# Edits to a minibinder against a Hyphomicrobiales ferredoxin

Target ferredoxin: MPTIVFIEPNGRSQPVDAPPGMTLMDAAVDCEIDGIIGACAGSCSCGTCHVYIDEPWLSRLPKRSREEDDKLDEVAAEVKRSSRMACRIMLTPQLDGMVVRVPPTQG

Starting 90-residue minibinder: RRNYVSLIVNLGRDLEPQLEEILRRLRELGLREVRLAIAITDPDGFVLDWDEARISPEEGGREQVLAVFAEVAEDHPEIRRAYEALRRAQ

Backbone model:
């Protein structure tokens, strides 16, 4: 069971254990991580799950699709090379320890 | 998450046993409608891509699971080759 470390906007570190097969957004919403809204009731259709992923996990994720890029154009916070939509990240044991930084705003 | 089932398939292992495990899990759950997510990984376990679809396992579960696999394979040549090999083994 991978442990994901969310860094909330205030700098607080929140470790979360999630079963493989859960999306990163589902894990964040289930644990009420500050700053991740999940306005679409756990579905990834509304652009409210923007996060920054630290290396080395960032380079191990599937590349952003054109659809994800389009969603990222709609987010409120700065889009960086490390930006991903949490709903597009499938959790696996290989992502254990992944550091996920929550942007200061969601759009 | 109502009726959500997610499964991970590793391309570094034989695909037919993994498909049979998926089908076994769906039969054990006995659900008439399932949101099935399939994630395909490389041999080291890193996800290449994943997708989900709503399926009705009692209406031909194998073909519906293969259809989700095919959707994941669409933009990935290595996954597509594995899917086609799986289909030809029929």
């Amino acid at each position: 069971m991978p442990t994901i470390v969310f860094i909330e906007p205030n700098g607080r570190s929140q470790p979360v254990d999630a079963p493989p097969g859960m999306t990163l957004m589902d894990a964040a919403v289930d644990c009420e991580i500050d700053g991740i809204i999940g306005a679409c009731a756990g579905s990834c259709s509304c652009g409210t799950c923007h996060v920054y992923i630290d290396e080395p996990w960032l380079s191990r994720l599937p590349k952003r699709s054109r659809e994800e890029d389009d969603k990222l154009d709609e987010v409120a916070a700065e889009v960086k090379r490390s930006s991903r939509m949490a709903c597009r990240i499938m959790l696996t044991p290989q992502l254990d320890g992944m550091v996920v930084r929550v942007p200061p705003t969601q759009g | 998450r109502r009726n959500y089932v997610s499964l991970i398939v590793n391309l570094g292992r034989d695909l037919e046993p993994q498909l049979e495990e998926i089908l076994r899990r769906l039969r054990e759950l006995g659900l008439r409608e399932v949101r099935l997510a399939i994630a395909i990984t490389d041999p080291d376990g890193f996800v290449l891509d994943w997708d989900e679809a709503r399926i009705s396992p009692e209406e031909g579960g194998r073909e519906q699971v293969l259809a989700v696999f095919a959707e994941v394979a669409e933009d990935h040549p290595e996954i597509r080759r594995a899917y086609e090999a799986l289909r030809r083994a029929q």

The target site consisted mostly of loops, including Pro20 to Thr23, Pro62 and a stretch from Cys87 to Leu95, with Asp26 and Arg60 contributed by helices. The binder faced it with three strands and adjoining loops. All structures and binding outcomes described here were computed, and none was measured. Each candidate was made from, and compared with, the best design so far, called the baseline.

## F46W

F46W was predicted to bind better and became the baseline. In a binder loop, Phe46 had rested against target Arg60 and Gln94, and Trp46 kept both partners. The larger indole ring probably covered these long side chains more fully.

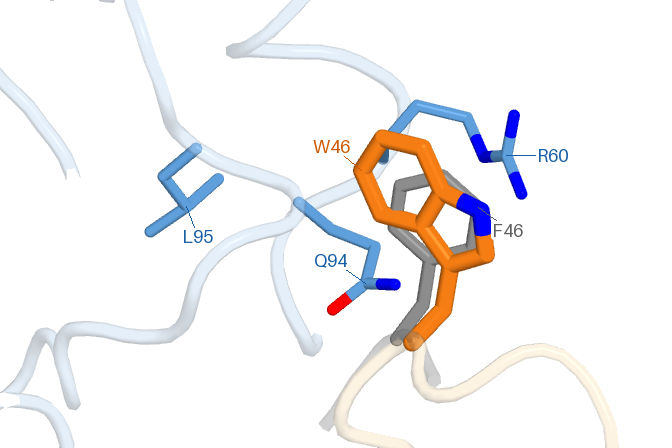
F46W is shown beside target Arg60, Gln94 and Leu95, with the old side chain gray, the new one orange and target residues blue. Dashes in these pictures mark polar contacts in a single prediction; the description keeps to bonds found in a majority of the models.

## W50Q and L66E

Together, W50Q and L66E made predicted binding far worse. Trp50, on the binder's third strand, had lain against target Thr23, Arg88 and Met90 and hydrogen-bonded to the Arg88 backbone. Leu66, in the binder's second helix, had no stable target contact. The candidate could not be placed reliably; loss of the indole was the likelier cause, although this pair did not separate the edits.

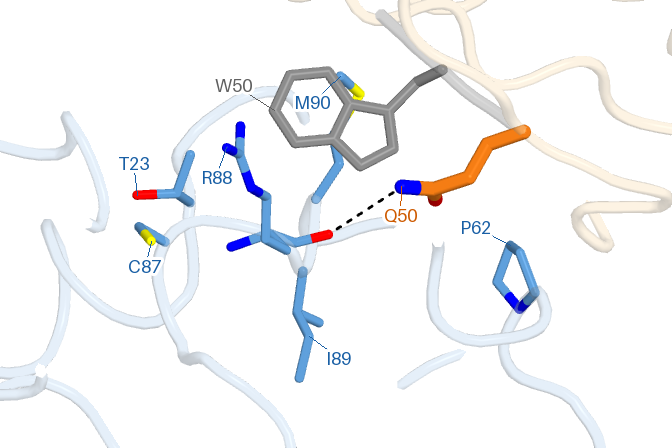
W50Q is shown with target Thr23, Arg88, Met90 and their neighbors.

## A37M and W46I

The candidate carrying A37M and W46I was predicted to bind far worse. On the binder's second strand, Met37 reached target Met90, which Ala37 had only grazed, but binder Ile46 lost target Arg60 and kept only Gln94. Elsewhere, binder Arg1 lost its salt bridge to target Asp26, binder Tyr4 switched its hydrogen bond from target Gly21 to Asp26, and binder Trp50 left target Thr23. Either edit could have caused this rearrangement.

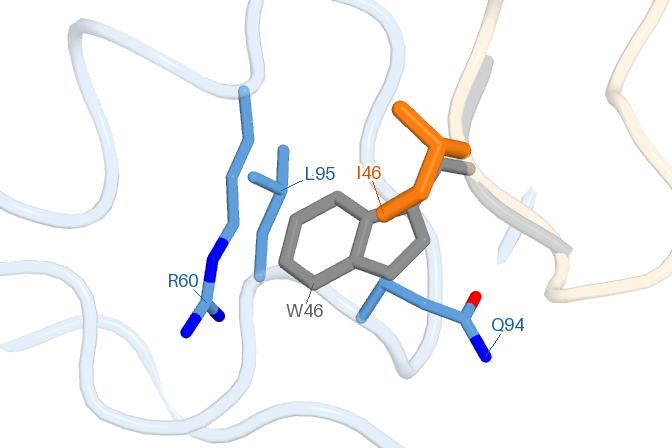
W46I is shown with target Arg60, Gln94 and Leu95.

## S6E

Predicted binding was far worse with S6E. Ser6, on the binder's first strand, had hydrogen-bonded to the backbone of target Gly21. Glu6 touched Gly21 and target Met90 but lost that bond, suggesting that a long, charged side chain was poorly accommodated in this close approach.

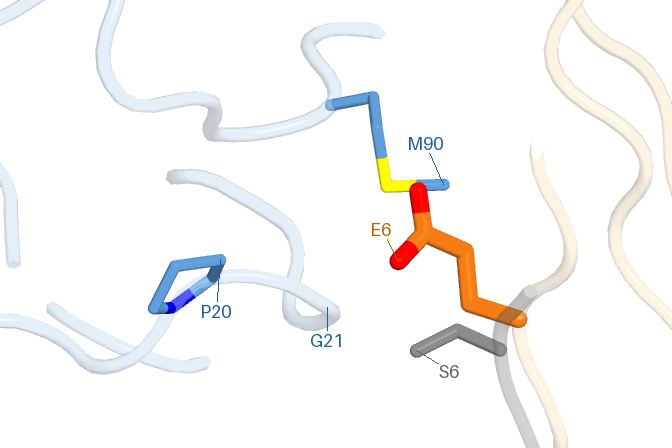
S6E is shown with target Pro20, Gly21 and Met90.

## D44H

D44H left predicted binding about the same and was not kept. Both Asp44 and His44 in the binder loop hydrogen-bonded to target Gln94 through their own backbone, which may explain why the side chain mattered little.

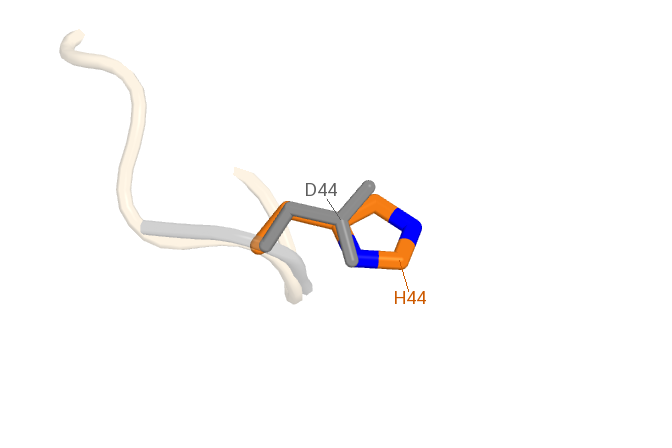
D44H is shown, with no target residue near enough to draw.

## Y4H and I8L

With Y4H and I8L, the binder was predicted to bind worse. On its first strand, Tyr4 had hydrogen-bonded to the target Gly21 backbone, whereas the shorter His4 made no lasting contact. Binder Ile8 had brushed target Pro20, Gly21 and Thr92, and Leu8 brushed only Thr92. Either loss could have contributed.

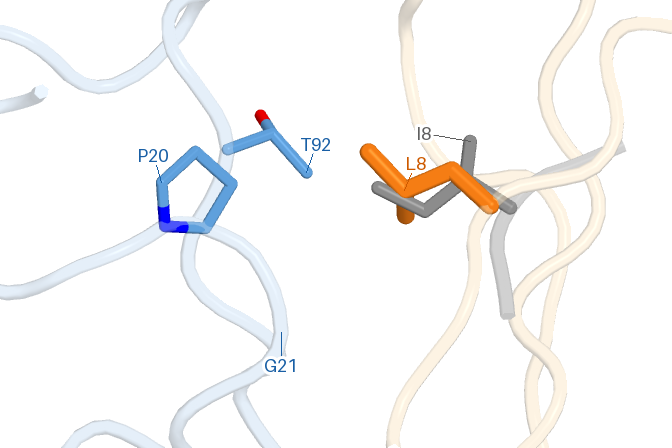
I8L is shown with target Pro20, Gly21 and Thr92.

## R1Y

The R1Y candidate was predicted to bind worse. At the binder's N-terminus, Arg1 had lain against target Asp26 and formed a salt bridge with it. Tyr1 found no steady partner, plausibly because a neutral ring could not complement the carboxylate's charge.

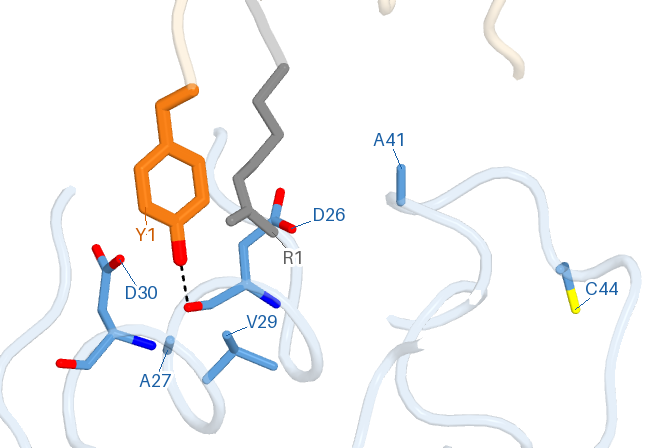
R1Y is shown with target Asp26, Ala27, Val29, Asp30 and nearby residues.

## I8R and V47A

Combining I8R with V47A gave far worse predicted binding. Binder Ile8 had lightly touched target Pro20, Gly21 and Thr92, while binder loop residue Val47 had rested on target Pro62. No dependable arrangement of the complex emerged. The added charge, the reduced nonpolar surface or both may have been responsible.

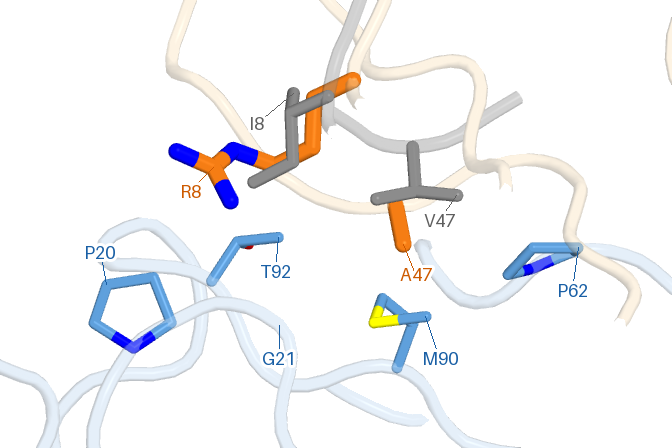
I8R and V47A are overlaid on the earlier design's pose, with target Pro20, Gly21, Pro62, Met90 and Thr92.

## W50Q

On its own, W50Q was predicted to bind far worse. Binder Gln50 still hydrogen-bonded to the target Arg88 backbone but lost the tryptophan's packing against Thr23, Arg88 and Met90. Binder Tyr4 also lost its bond to target Gly21, while binder Ser6 gained contact with Met90. The indole's broad surface therefore seemed to supply something a hydrogen bond alone could not.

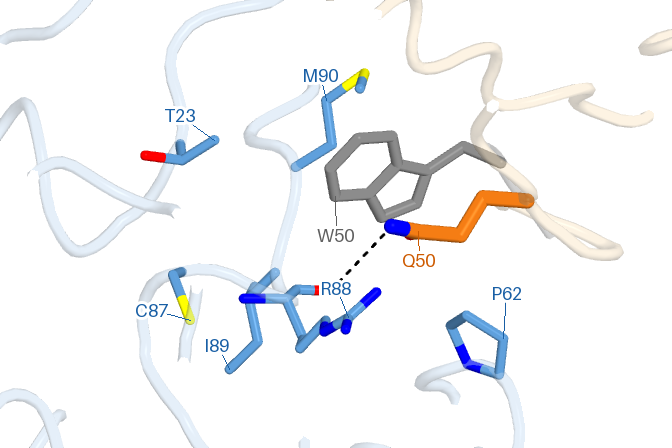
W50Q is shown among target Thr23, Pro62 and Cys87 to Met90.

## S6G and I8F

The pair S6G and I8F was predicted to bind better and joined F46W in the baseline. Where binder Ile8 had made only glancing contacts, Phe8 sat against target Pro20, Gly21, Met90 and Thr92. Binder Gly6 gave up the serine's hydrogen bond and only skimmed Gly21, and the salt bridge from binder Arg1 to target Asp26 disappeared. The ring's fit on this largely nonpolar patch may have outweighed those losses, perhaps with glycine making room, but neither edit was tested alone.

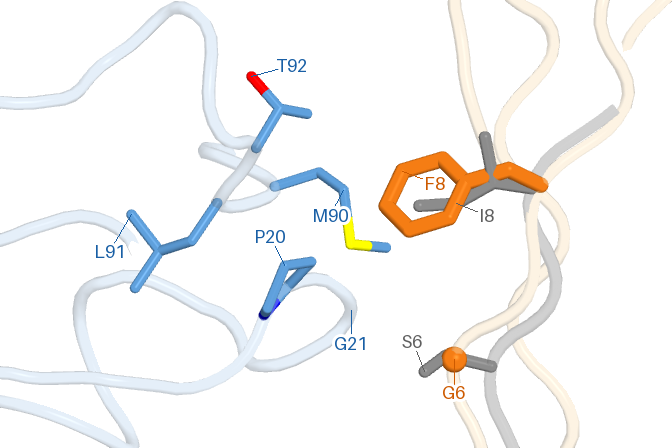
I8F and S6G are shown with target Pro20, Gly21, Met90, Leu91 and Thr92.

## W46S and D49Y

Predicted binding became far worse with W46S and D49Y. Serine removed the binder ring that had covered target Arg60 and Gln94. Tyrosine added bulk on the binder's third strand, where Asp49 had only grazed target Pro62 and Arg88 in the baseline. The candidate's placement was too uncertain to assign new contacts.

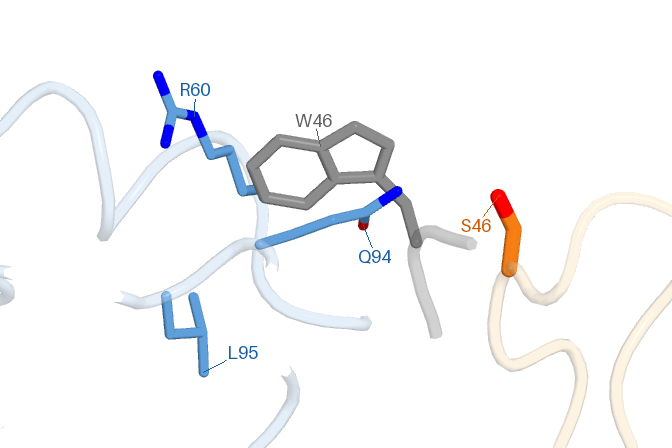
W46S is shown with target Arg60, Gln94 and Leu95.

## A39K and D49F

A39K with D49F was predicted to bind far worse. Ala39, on the binder's second strand, had sat against target Met90, and binder Asp49 had lain at the fringe of target Pro62 and Arg88. A long, charged lysine might fit poorly against methionine, but no reliable complex was obtained, and the phenylalanine could also have been responsible.

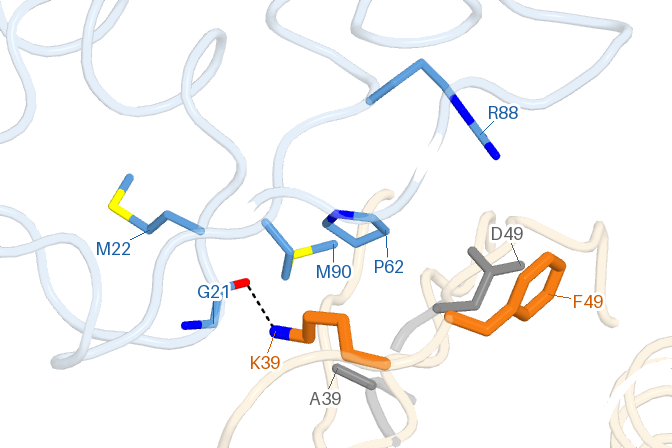
A39K and D49F are shown with target Gly21, Met22, Pro62, Arg88 and Met90.

## D44K

The D44K candidate was predicted to bind about as well as the baseline and was not carried forward. Binder Lys44 preserved the backbone hydrogen bond to target Gln94 despite the charge reversal. Binder Arg1 regained its salt bridge with target Asp26, without evident benefit.

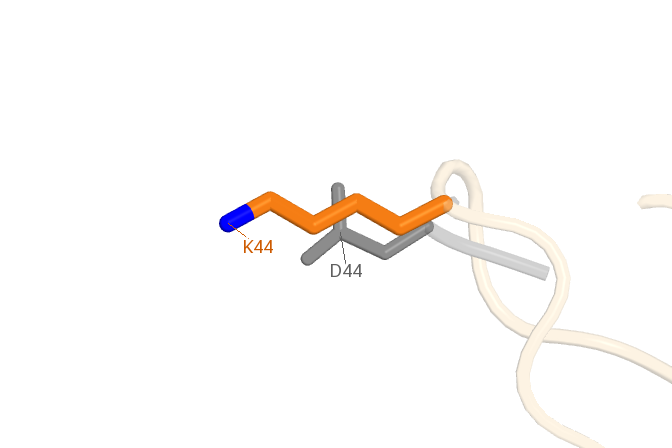
D44K is shown, with no target residue within drawing distance.

## W50Q with Gly6 and Phe8 present

Repeated on the newer baseline, W50Q was again predicted to bind far worse. Binder Gln50 kept a hydrogen bond to the target Arg88 backbone and contact with Met90, but lost the packing against Thr23 and Arg88 and the bond from its own backbone. Binder Tyr4 now touched target Thr23. The edited first strand evidently could not make up for the missing indole.

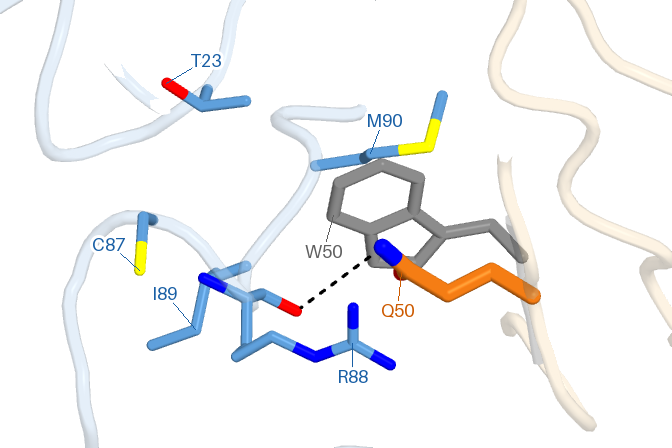
W50Q is shown with target Thr23 and Cys87 to Met90.

## F8L and G45T

F8L and G45T together led to far worse predicted binding. Binder Leu8 retained target Thr92 but lost Pro20, Gly21 and Met90. In the binder loop, Gly45 had scarcely reached target Gln94, whereas Thr45 and Trp46 both now hydrogen-bonded to it. These bonds may have been a poor exchange for aromatic packing, although replacing glycine could also have strained the loop.

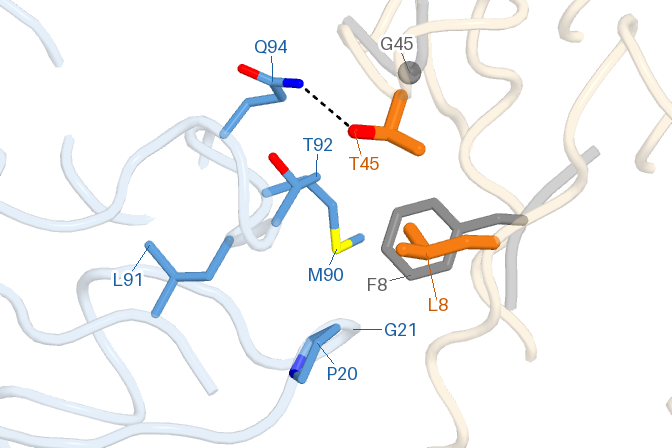
F8L and G45T are shown with target Pro20, Gly21, Met90, Leu91, Thr92 and Gln94.

## R35N

R35N was predicted to bind better and was kept. Arg35, on the binder's second strand, had just reached target Ala41 and Gly42, and Asn35 made no persistent contact. The salt bridge from binder Arg1 to target Asp26 returned, but it had also returned with D44K to no advantage, so the contacts did not clearly explain the gain.

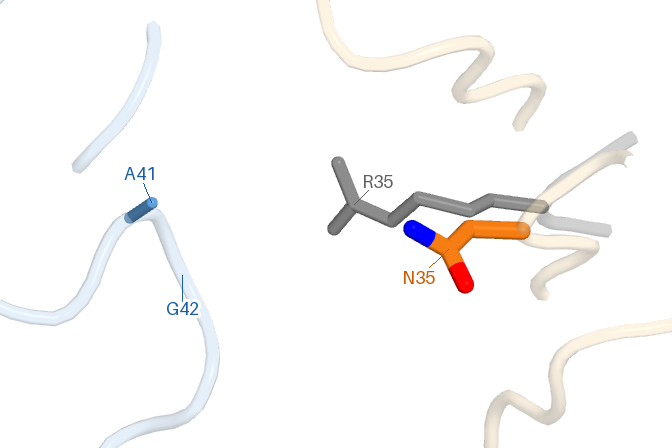
R35N is shown with target Ala41 and Gly42.

## The design with S6G, I8F, R35N and F46W

The best design overall carried these four edits. It was predicted to bind far better than the starting design, and its interface was modelled with confidence.

Final sequence: RRNYVGLFVNLGRDLEPQLEEILRRLRELGLREVNLAIAITDPDGWVLDWDEARISPEEGGREQVLAVFAEVAEDHPEIRRAYEALRRAQ

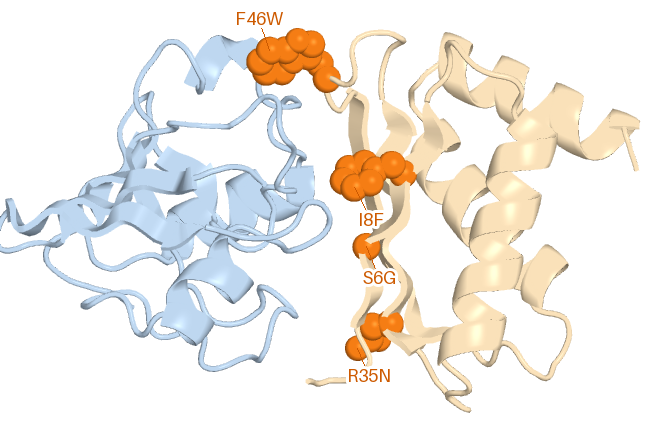
The whole final complex is shown with the target pale blue, the binder pale orange and side chains that differ from the start as orange spheres.

## What this target wants from a binder

The predictions favored aromatic side chains at three binder positions: Trp50 against target Thr23, Cys87, Arg88 and Met90; Trp46 against target Arg60 and Gln94; and Phe8, introduced together with Gly6, against target Pro20, Gly21, Met90 and Thr92. Small nonpolar binder residues completed the packing, with Ala39 on target Met90 and Val47 on target Pro62, although neither was edited alone.

Among polar contacts, the favored design retained binder Tyr4 bonded to the target Gly21 backbone and a positive Arg1 opposite target Asp26. Binder position 44 bonded through its backbone and tolerated aspartate, histidine or lysine.

The predictions argued most directly against glutamine at binder position 50, glutamate at 6 and tyrosine at 1. Paired edits also cautioned, less conclusively, against nonaromatic residues at 8 or 46, lysine at 39 and bulky rings at 49. Retaining or adding hydrogen bonds did not rescue predicted binding in candidates that had lost aromatic packing.